# Mutations in an antibody Fv modelled against an Hpt domain protein

The antibody covers a mostly helical surface of its target, an Hpt domain-containing protein from Sphingobacteriaceae, where hydrophobic side chains lie among acidic, amide and lysine residues. All structures and binding outcomes described here come from computation, and none has been measured.

Target sequence: MSDDNNAPKIDIDLSYLSDVANGSTEFIIDMIDIFIDQTPLYVKQLGLAIQEKNWKTVADISHKIKPTLAFMGVIKARDDMEEIESNARSLENLDEIQSKFNDLEIICNHLFVRLQQLKKELQTKL

Starting Fv: VH: QVQLQQSGAELVKPGASVKLSCKASGYRFTLYEMNWVRQRPEQGLEWIGWILPLNGDTQYNEKFKGKATLTTDTSSSTAYMQLSRLTSEDSAVYFCARSLFLSWFDYWGQGTLVTVSA VL: DIVMTQSPATLSVTPGDRVSLSCRASQSIYEFLHWYQQKSHESPRLLIKYASKLVSGIPSRFSGSGSGSDFTLSINSVEPEDVGVYYCQNTYDYPYTFGAGTKLELK

Predicted structure:
Amino acid sequence: MSDDNNAPKIDIDLSYLSDVANGSTEFIIDMIDIFIDQTPLYVKQLGLAIQEKNWKTVADISHKIKPTLAFMGVIKARDDMEEIESNARSLENLDEIQSKFNDLEIICNHLFVRLQQLKKELQTKL
Amino acid sequence: QVQLQQSGAELVKPGASVKLSCKASGYRFTLYEMNWVRQRPEQGLEWIGWILPLNGDTQYNEKFKGKATLTTDTSSSTAYMQLSRLTSEDSAVYFCARSLFLSWFDYWGQGTLVTVSA
Amino acid sequence: DIVMTQSPATLSVTPGDRVSLSCRASQSIYEFLHWYQQKSHESPRLLIKYASKLVSGIPSRFSGSGSGSDFTLSINSVEPEDVGVYYCQNTYDYPYTFGAGTKLELK
């Protein structure tokens, strides 16, 4: 029995991205590329900033990552980033930030796999 | 293929205004930001601002607020930049450039030379 | 504003040389740094995104490195067609800012 049974169940709904793209396969591929290129950088820097207790940077990065999470339909992750941003700016509930960041890492890892698969499929249709 | 075709060179007098255009083709015009960049001789590249045609949202470099106004016409897939109260310091080549999600600029227009001469 | 400082201003090279172009930010911009090439009488062309990610279609002799405030563009064997001006660009915070450029020319 693998440890995959303990992984959080991630409901990834790409229908919003598809609706916004309105038949533009190129746009979907470009959005996937942005997410794959940009999001790991934000996650790395957010993790380092939390470790260093650099709350200004924690707030700034949390703010910057929200739009792409929203486009990928990962509303819980977007909402978690909004809470982290608010808490870091107000210096309140700082002890909750680490667990929300851990959830973000799990969600992003699942998204990377799913988006790579989708990109590969879409490229065969070009 | 993605193409950004800019309007032709402008020769204008100080104090005038000019409206530059950037016609996009080969992609969904409304979904990508259109940036404008100024290049003066020997002074490199200066970002002016962007506009998202989908909803008209803009962001300006504070240096260009009041100087530049960005608009679009989605029916013609054309972005515009109006430059007002021109001085000789506004003589430059102006580029339009596409971005997605406020990232790097992947496609550029050919540039429009604006010359401000008394 | 985040100031981007490029050095050297001009670099004279012989085809086949390995060269490095420096870009420094006035504060940390993490990896939100992009490199462009502008040949004479042309528009800029994107070479490297996010400090080190080579853009599709760009020759593999180009590479980028760095993080934080110190960045390098490397060309491992310069070709005559590489003559031009190279700009780095900050996209971490507004306003987006460019360095003054490094002119690459042949001896």

Numbering is sequential along each chain rather than by an antibody scheme. Antibody residues are marked HC (heavy chain) or LC (light chain), and unmarked residues belong to the target. Each step is compared with the baseline, the best design so far.

## Step 1: LC F32R and LC Y50N

LC Phe32, in CDR-L1, packs against Tyr42. LC Tyr50, in CDR-L2, lies over Asp37, Gln38 and Leu41 and hydrogen-bonds to Gln38. With both replaced, predicted binding is much weaker, and no reliable complex emerges. Arginine and asparagine are probably poor substitutes for two broad aromatic faces. The starting design remains the baseline.

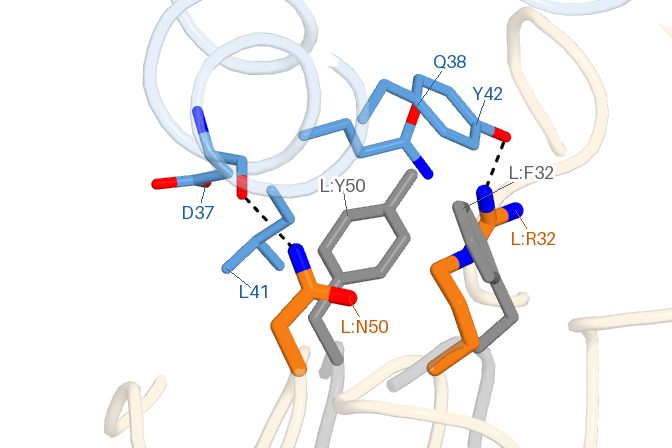
LC Y50N and LC F32R near Asp37, Gln38, Leu41 and Tyr42, with old side chains gray, new ones orange and target residues blue. Only one of the repeated predictions is pictured each time, with dashes for its possible hydrogen bonds; a bond that most other predictions lack is treated as absent in the text.

## Step 2: HC F101Q, LC I29V and LC S52N

HC Phe101, in CDR-H3, touches Met31, Ile34, Pro67, Thr68 and Phe71, whereas LC Ile29 and LC Ser52 have no persistent target contact. The predicted effect is positive, and all three mutations enter the baseline. HC Gln101 keeps Met31, Ile34 and Phe71, HC Trp104 gains Asp37, and the new LC residues still make no lasting contact. A ring appears unnecessary at HC 101, but the contacts do not explain the gain.

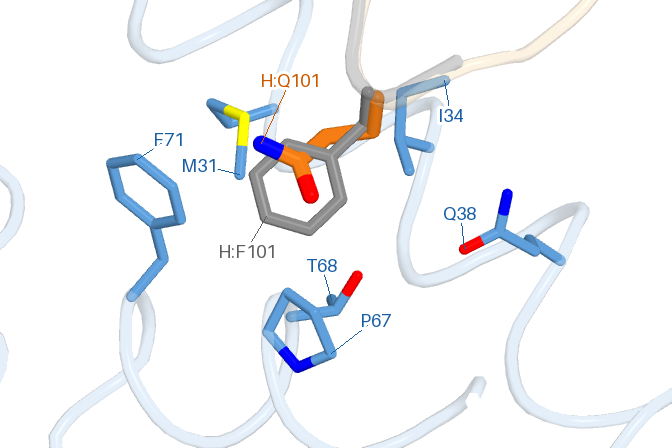
HC F101Q beside Met31, Ile34, Pro67, Thr68 and Phe71.

## Step 3: HC S103N, LC K53W and LC D93K

HC Ser103 grazes Ile34, LC Lys53 rests against Asp37, and LC Asp93, in CDR-L3, forms a salt bridge with Lys64. Predicted binding is weaker, so the baseline stands. The antibody docks differently: HC Asn103 brushes Lys64, LC Trp53 packs on Leu41, and LC Lys93 only skims Gln45, Asn54 and Thr57. Reversing the charge that paired with Lys64 plausibly contributes.

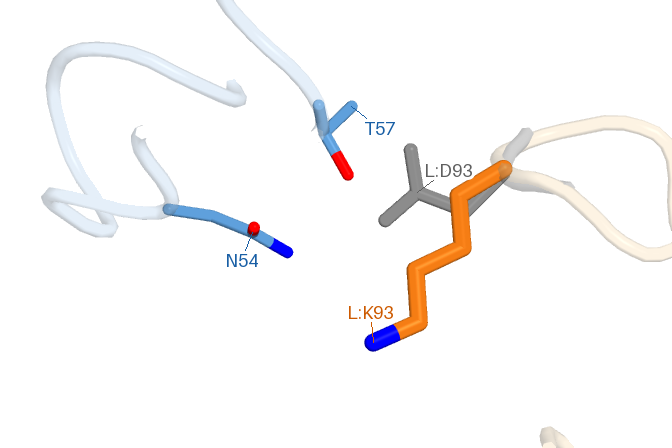
LC D93K near Asn54 and Thr57, with the two designs superimposed.

## Step 4: HC Y32K and LC D93S

HC Tyr32, in CDR-H1, covers Phe27 and Asp30 and hydrogen-bonds to the latter, while LC Asp93 pairs with Lys64. This pair has a negative predicted effect and is dropped. In an altered pose, HC Lys32 finds no stable partner and LC Ser93 touches Thr57. Two well-separated anchors are lost together, which may explain the shift.

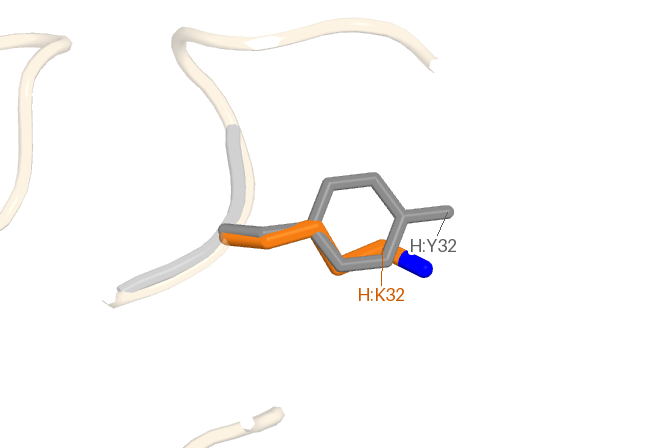
HC Y32K, with the two designs superimposed.

## Step 5: LC F32I and LC K53E

LC Phe32 contacts Tyr42, and LC Lys53 contacts Asp37. Predicted binding becomes far weaker, and neither mutation is kept. The complex cannot be placed with confidence. Isoleucine lacks the flat ring, and glutamate would bring negative charge toward Asp37, so either could be responsible.

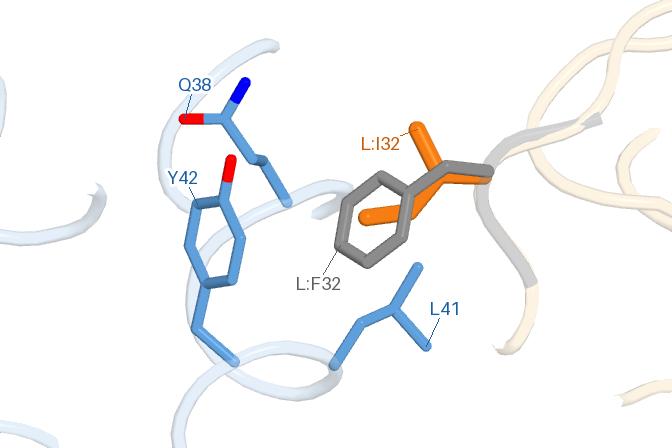
LC F32I, overlaid on the baseline pose, near Gln38, Leu41 and Tyr42.

## Step 6: LC F32Y and LC Y50V

These mutations replace the ring on Tyr42 and the ring spanning Asp37, Gln38 and Leu41. The variant has weaker predicted binding and is set aside. LC Tyr32 retains Tyr42 and adds packing and a hydrogen bond with Gln45, but LC Val50 reaches only Leu41. HC Trp104 also loses Asp37, and LC Tyr92 stops packing on Lys64. The reduced coverage at LC 50 likely outweighs the new bond.

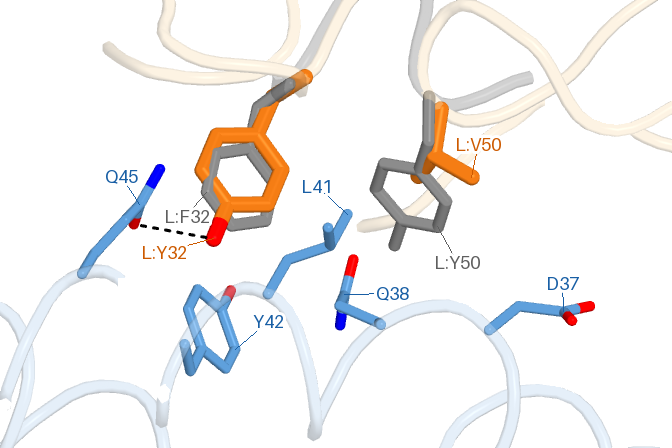
LC F32Y and LC Y50V beside Asp37, Gln38, Leu41, Tyr42 and Gln45.

## Step 7: HC L31V, HC L100A and LC D93Q

HC Leu31 touches Phe27, HC Leu100 of CDR-H3 sits among Phe27, Asp30, Met31 and Ile34, and LC Asp93 pairs with Lys64. The predicted effect is strongly negative, leaving the baseline unchanged. No dependable pose is obtained. Shortening both leucines presumably strips hydrophobic packing from Phe27, while glutamine cannot form the salt bridge.

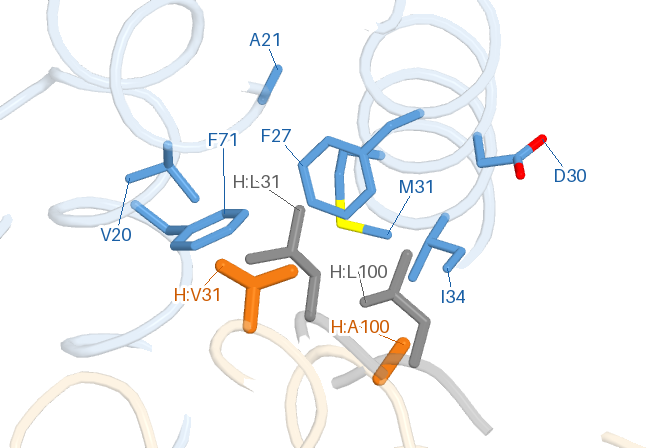
HC L100A and HC L31V near Val20, Ala21, Phe27, Asp30, Met31 and Ile34.

## Step 8: HC S103G and LC Y50H

HC Ser103 has only marginal contact with Ile34, while LC Tyr50 engages Asp37, Gln38 and Leu41. Much weaker binding is predicted, and the pair is discarded. The pose changes, with HC Gly103 out of steady contact and LC His50 touching only Leu41. The smaller ring may lack tyrosine's reach, although glycine could also loosen CDR-H3.

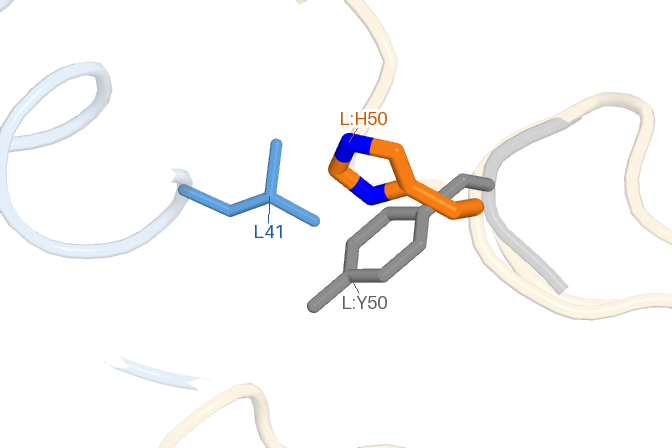
LC Y50H near Leu41, with the two designs superimposed.

## Step 9: HC L100V and LC Y92A

HC Leu100 contacts Phe27, Asp30, Met31 and Ile34. LC Tyr92 packs on Lys64 and hydrogen-bonds to it through its own backbone. Predicted binding is much weaker, and the baseline holds. HC Val100 loses Asp30 and Met31, LC Ala92 keeps only the backbone bond, and HC Trp104 leaves Asp37. Smaller side chains seem to leave both sites underpacked.

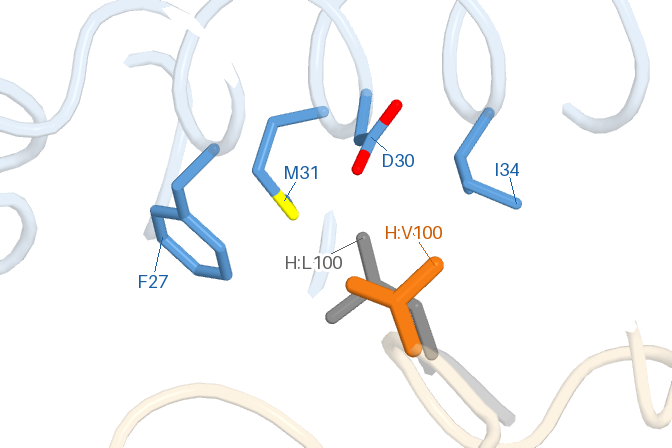
HC L100V beside Phe27, Asp30, Met31 and Ile34.

## Step 10: HC R28K and HC L100V

HC Arg28, in CDR-H1, touches Ser24 and hydrogen-bonds to the backbone of Ala21 and Asn22. HC Leu100 occupies its site between Phe27 and Ile34. Here the predicted effect is negative, and neither mutation carries forward. HC Lys28 retains only Ser24, HC Val100 again misses Asp30 and Met31, and HC Trp104 loses Asp37. Valine is probably too short for this site.

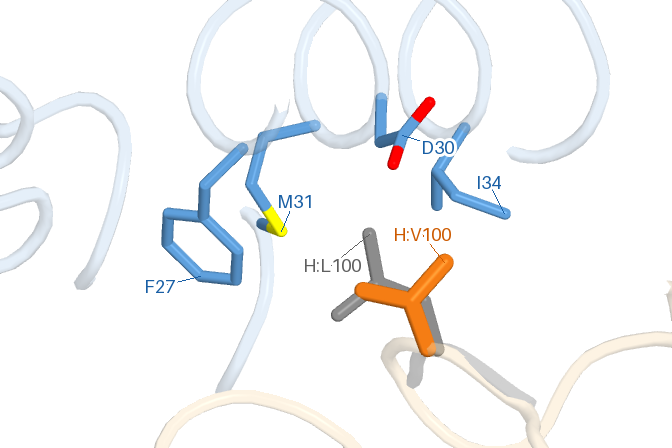
HC L100V among Phe27, Asp30, Met31 and Ile34.

## Step 11: HC R28E and LC E31G

HC Arg28 bonds to the backbone of Ala21 and Asn22 and contacts Ser24. LC Glu31 packs on Leu41, forms a salt bridge with Lys44 and hydrogen-bonds to Gln45. Predicted binding is stronger, and this variant becomes the baseline. HC Glu28 keeps only Ser24, LC Gly31 merely grazes Leu41, and HC Trp104 loses Asp37, while LC Phe32 gains Gln38. Glycine may let the neighbouring ring settle closer, though neither mutation is tested alone. The lost polar bonds appear dispensable, which points to valine as the likelier problem in step 10.

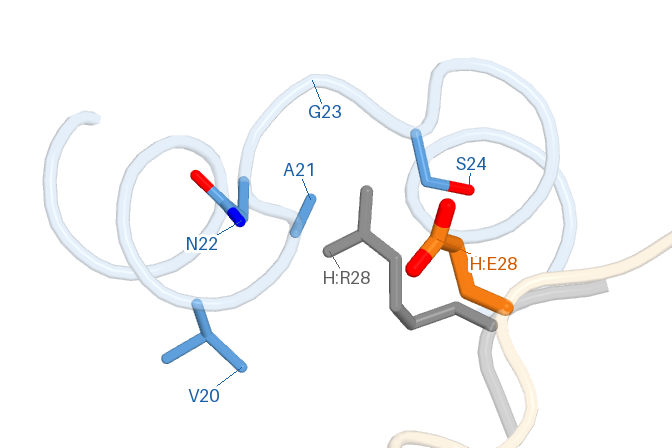
HC R28E beside the target segment from Val20 to Ser24.

## Step 12: HC Q101P and HC W104G

In this baseline, HC Gln101 packs on Met31 and Phe71 and bonds to Gln38 through its backbone, and HC Trp104 touches Ile34. The result is weaker predicted binding, so both mutations are dropped. HC Pro101 keeps only the backbone bond, HC Gly104 has no steady contact, and HC Leu102 adds a backbone bond to Gln38. Lost packing or altered loop geometry could account for the decline.

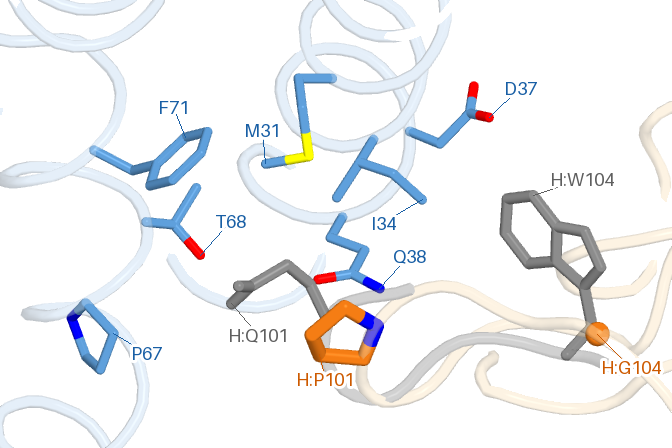
HC Q101P and HC W104G near Met31, Ile34, Gln38 and Phe71.

## Step 13: HC L102E and HC W104M

HC Leu102 lightly brushes Gln38 and Tyr42, and HC Trp104 rests on Ile34. Together the mutations have a positive predicted effect and join the baseline. Neither new side chain holds a target contact, so the contacts leave the improvement unexplained. The tryptophan appears inessential, suggesting that its packing alone does not account for step 12.

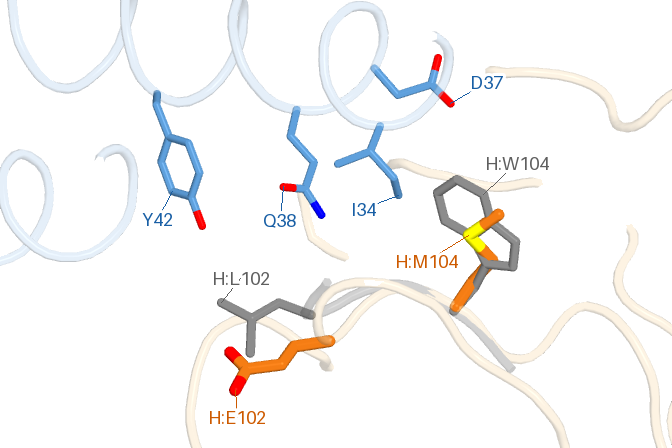
HC W104M and HC L102E near Ile34, Asp37, Gln38 and Tyr42.

## Step 14: HC Y32R and LC D93S

HC Tyr32 lies against Phe27 and hydrogen-bonds to Asp30, while LC Asp93 pairs with Lys64. Binding is predicted to be weaker, and the baseline is retained. HC Arg32 forms a salt bridge with Asp30 and LC Lys53 gains one with Asp37, but LC Ser93 loses steady contact and HC Glu28 leaves Ser24. The new ion pairs apparently cannot replace the aromatic packing and the link to Lys64.

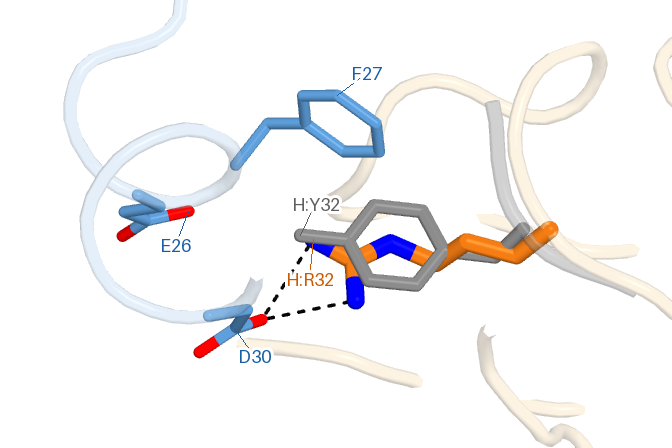
HC Y32R beside Glu26, Phe27 and Asp30.

## Step 15: HC L100I and LC Y50D

HC Leu100 touches Phe27, Asp30, Met31 and Ile34, and LC Tyr50 covers Asp37, Gln38 and Leu41. The predicted effect is large and negative, so the pair is not adopted. HC Ile100 preserves the leucine's contacts. LC Asp50 still bonds to Gln38, as HC Ser103 now does, but gives up the ring's packing and sits close to Asp37. HC Gln101 loses Ile34, LC Phe32 loses Leu41, and the Lys64 salt bridge breaks. Lost coverage and charge repulsion make LC Y50D the likelier cause.

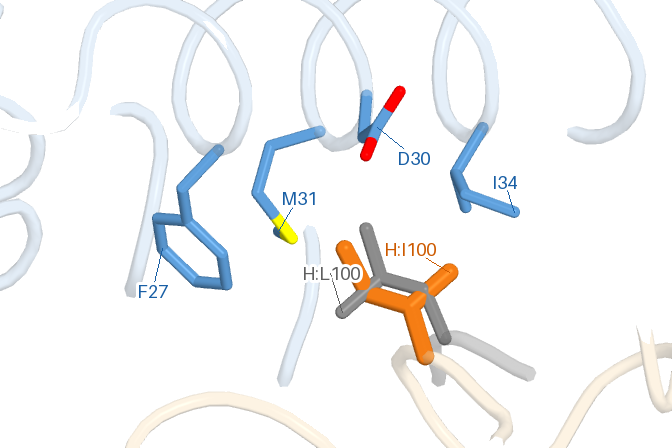
HC L100I beside Phe27, Asp30, Met31 and Ile34.

## Step 16: HC Q101Y, LC Y30I and LC K49Y

HC Gln101 contacts Met31, Ile34 and Phe71, LC Tyr30 touches Gln45, and the framework residue LC Lys49 forms a salt bridge with Asp37. Predicted binding is essentially unchanged, and the baseline stays. HC Tyr101 packs on Pro67 and makes a backbone bond to Gln38, while LC Ile30 reaches Leu41, Tyr42 and Gln45. LC Tyr49 only brushes Asp37, but LC Lys53 takes over the salt bridge. Gains and losses may cancel.

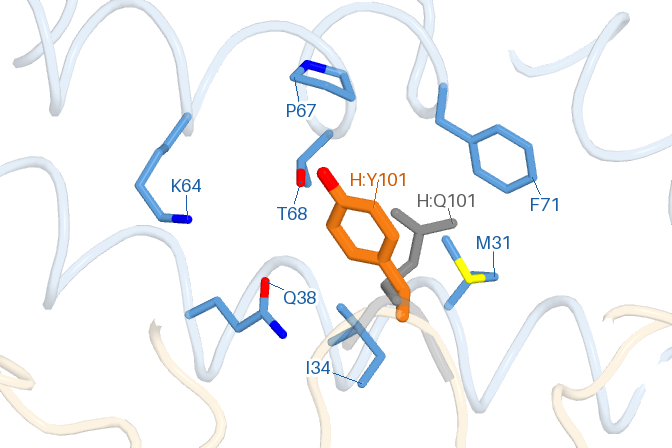
HC Q101Y near Met31, Ile34, Gln38, Pro67 and Phe71.

## Step 17: HC R98H and HC L100V

HC Arg98, in CDR-H3, forms a salt bridge with Asp30, which HC Leu100 also touches along with Phe27, Met31 and Ile34. Far weaker binding is predicted, and neither mutation is retained. No credible pose remains. Histidine, shorter and mostly neutral, probably forfeits the salt bridge while valine reduces the adjacent packing.

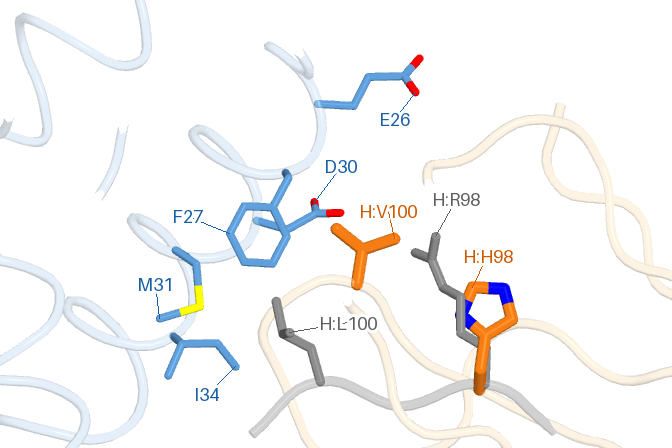
HC L100V and HC R98H, overlaid on the baseline pose, near Phe27, Asp30, Met31 and Ile34.

## The resulting design

The best design is the baseline from step 13, carrying HC R28E, F101Q, L102E and W104M with LC I29V, E31G and S52N. Its predicted binding is much stronger than that of the starting Fv, and its interface is modelled with confidence.

Final Fv: VH: QVQLQQSGAELVKPGASVKLSCKASGYEFTLYEMNWVRQRPEQGLEWIGWILPLNGDTQYNEKFKGKATLTTDTSSSTAYMQLSRLTSEDSAVYFCARSLQESMFDYWGQGTLVTVSA VL: DIVMTQSPATLSVTPGDRVSLSCRASQSVYGFLHWYQQKSHESPRLLIKYANKLVSGIPSRFSGSGSGSDFTLSINSVEPEDVGVYYCQNTYDYPYTFGAGTKLELK

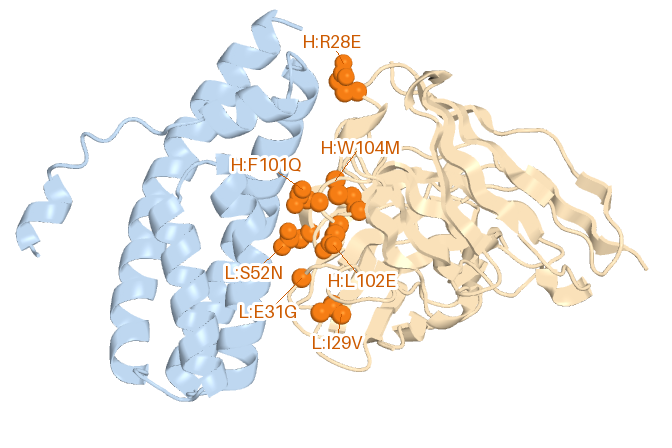
The whole final complex, with the target pale blue, the antibody pale orange and side chains that differ from the start as orange spheres.

## What the predictions favor for this target

Because mutations always come in groups, the preferences at individual positions are inferences. On the heavy-chain side, the predictions favor a leucine-sized hydrophobic residue at HC 100 against Phe27, Met31 and Ile34. HC Leu31 and the ring of HC Tyr32 help cover Phe27, while the latter's hydroxyl and the positive charge of HC Arg98 suit Asp30.

On the light-chain side, they favor aromatic coverage of Gln38, Leu41 and Tyr42 by LC Phe32 and LC Tyr50, with the tyrosine also hydrogen-bonding to Gln38. Asp37 is best met by a lysine at LC 49 or 53. Lys64 suits an acid at LC 93 together with the packing of LC Tyr92.

There is more freedom at HC 28, 101, 102 and 104 and at LC 31, where the improved designs give up contacts. The changes to avoid are shortening HC Leu100, replacing the central aromatic residues with small or charged ones, placing an acid beside Asp37, and removing the charged partners of Asp30 and Lys64.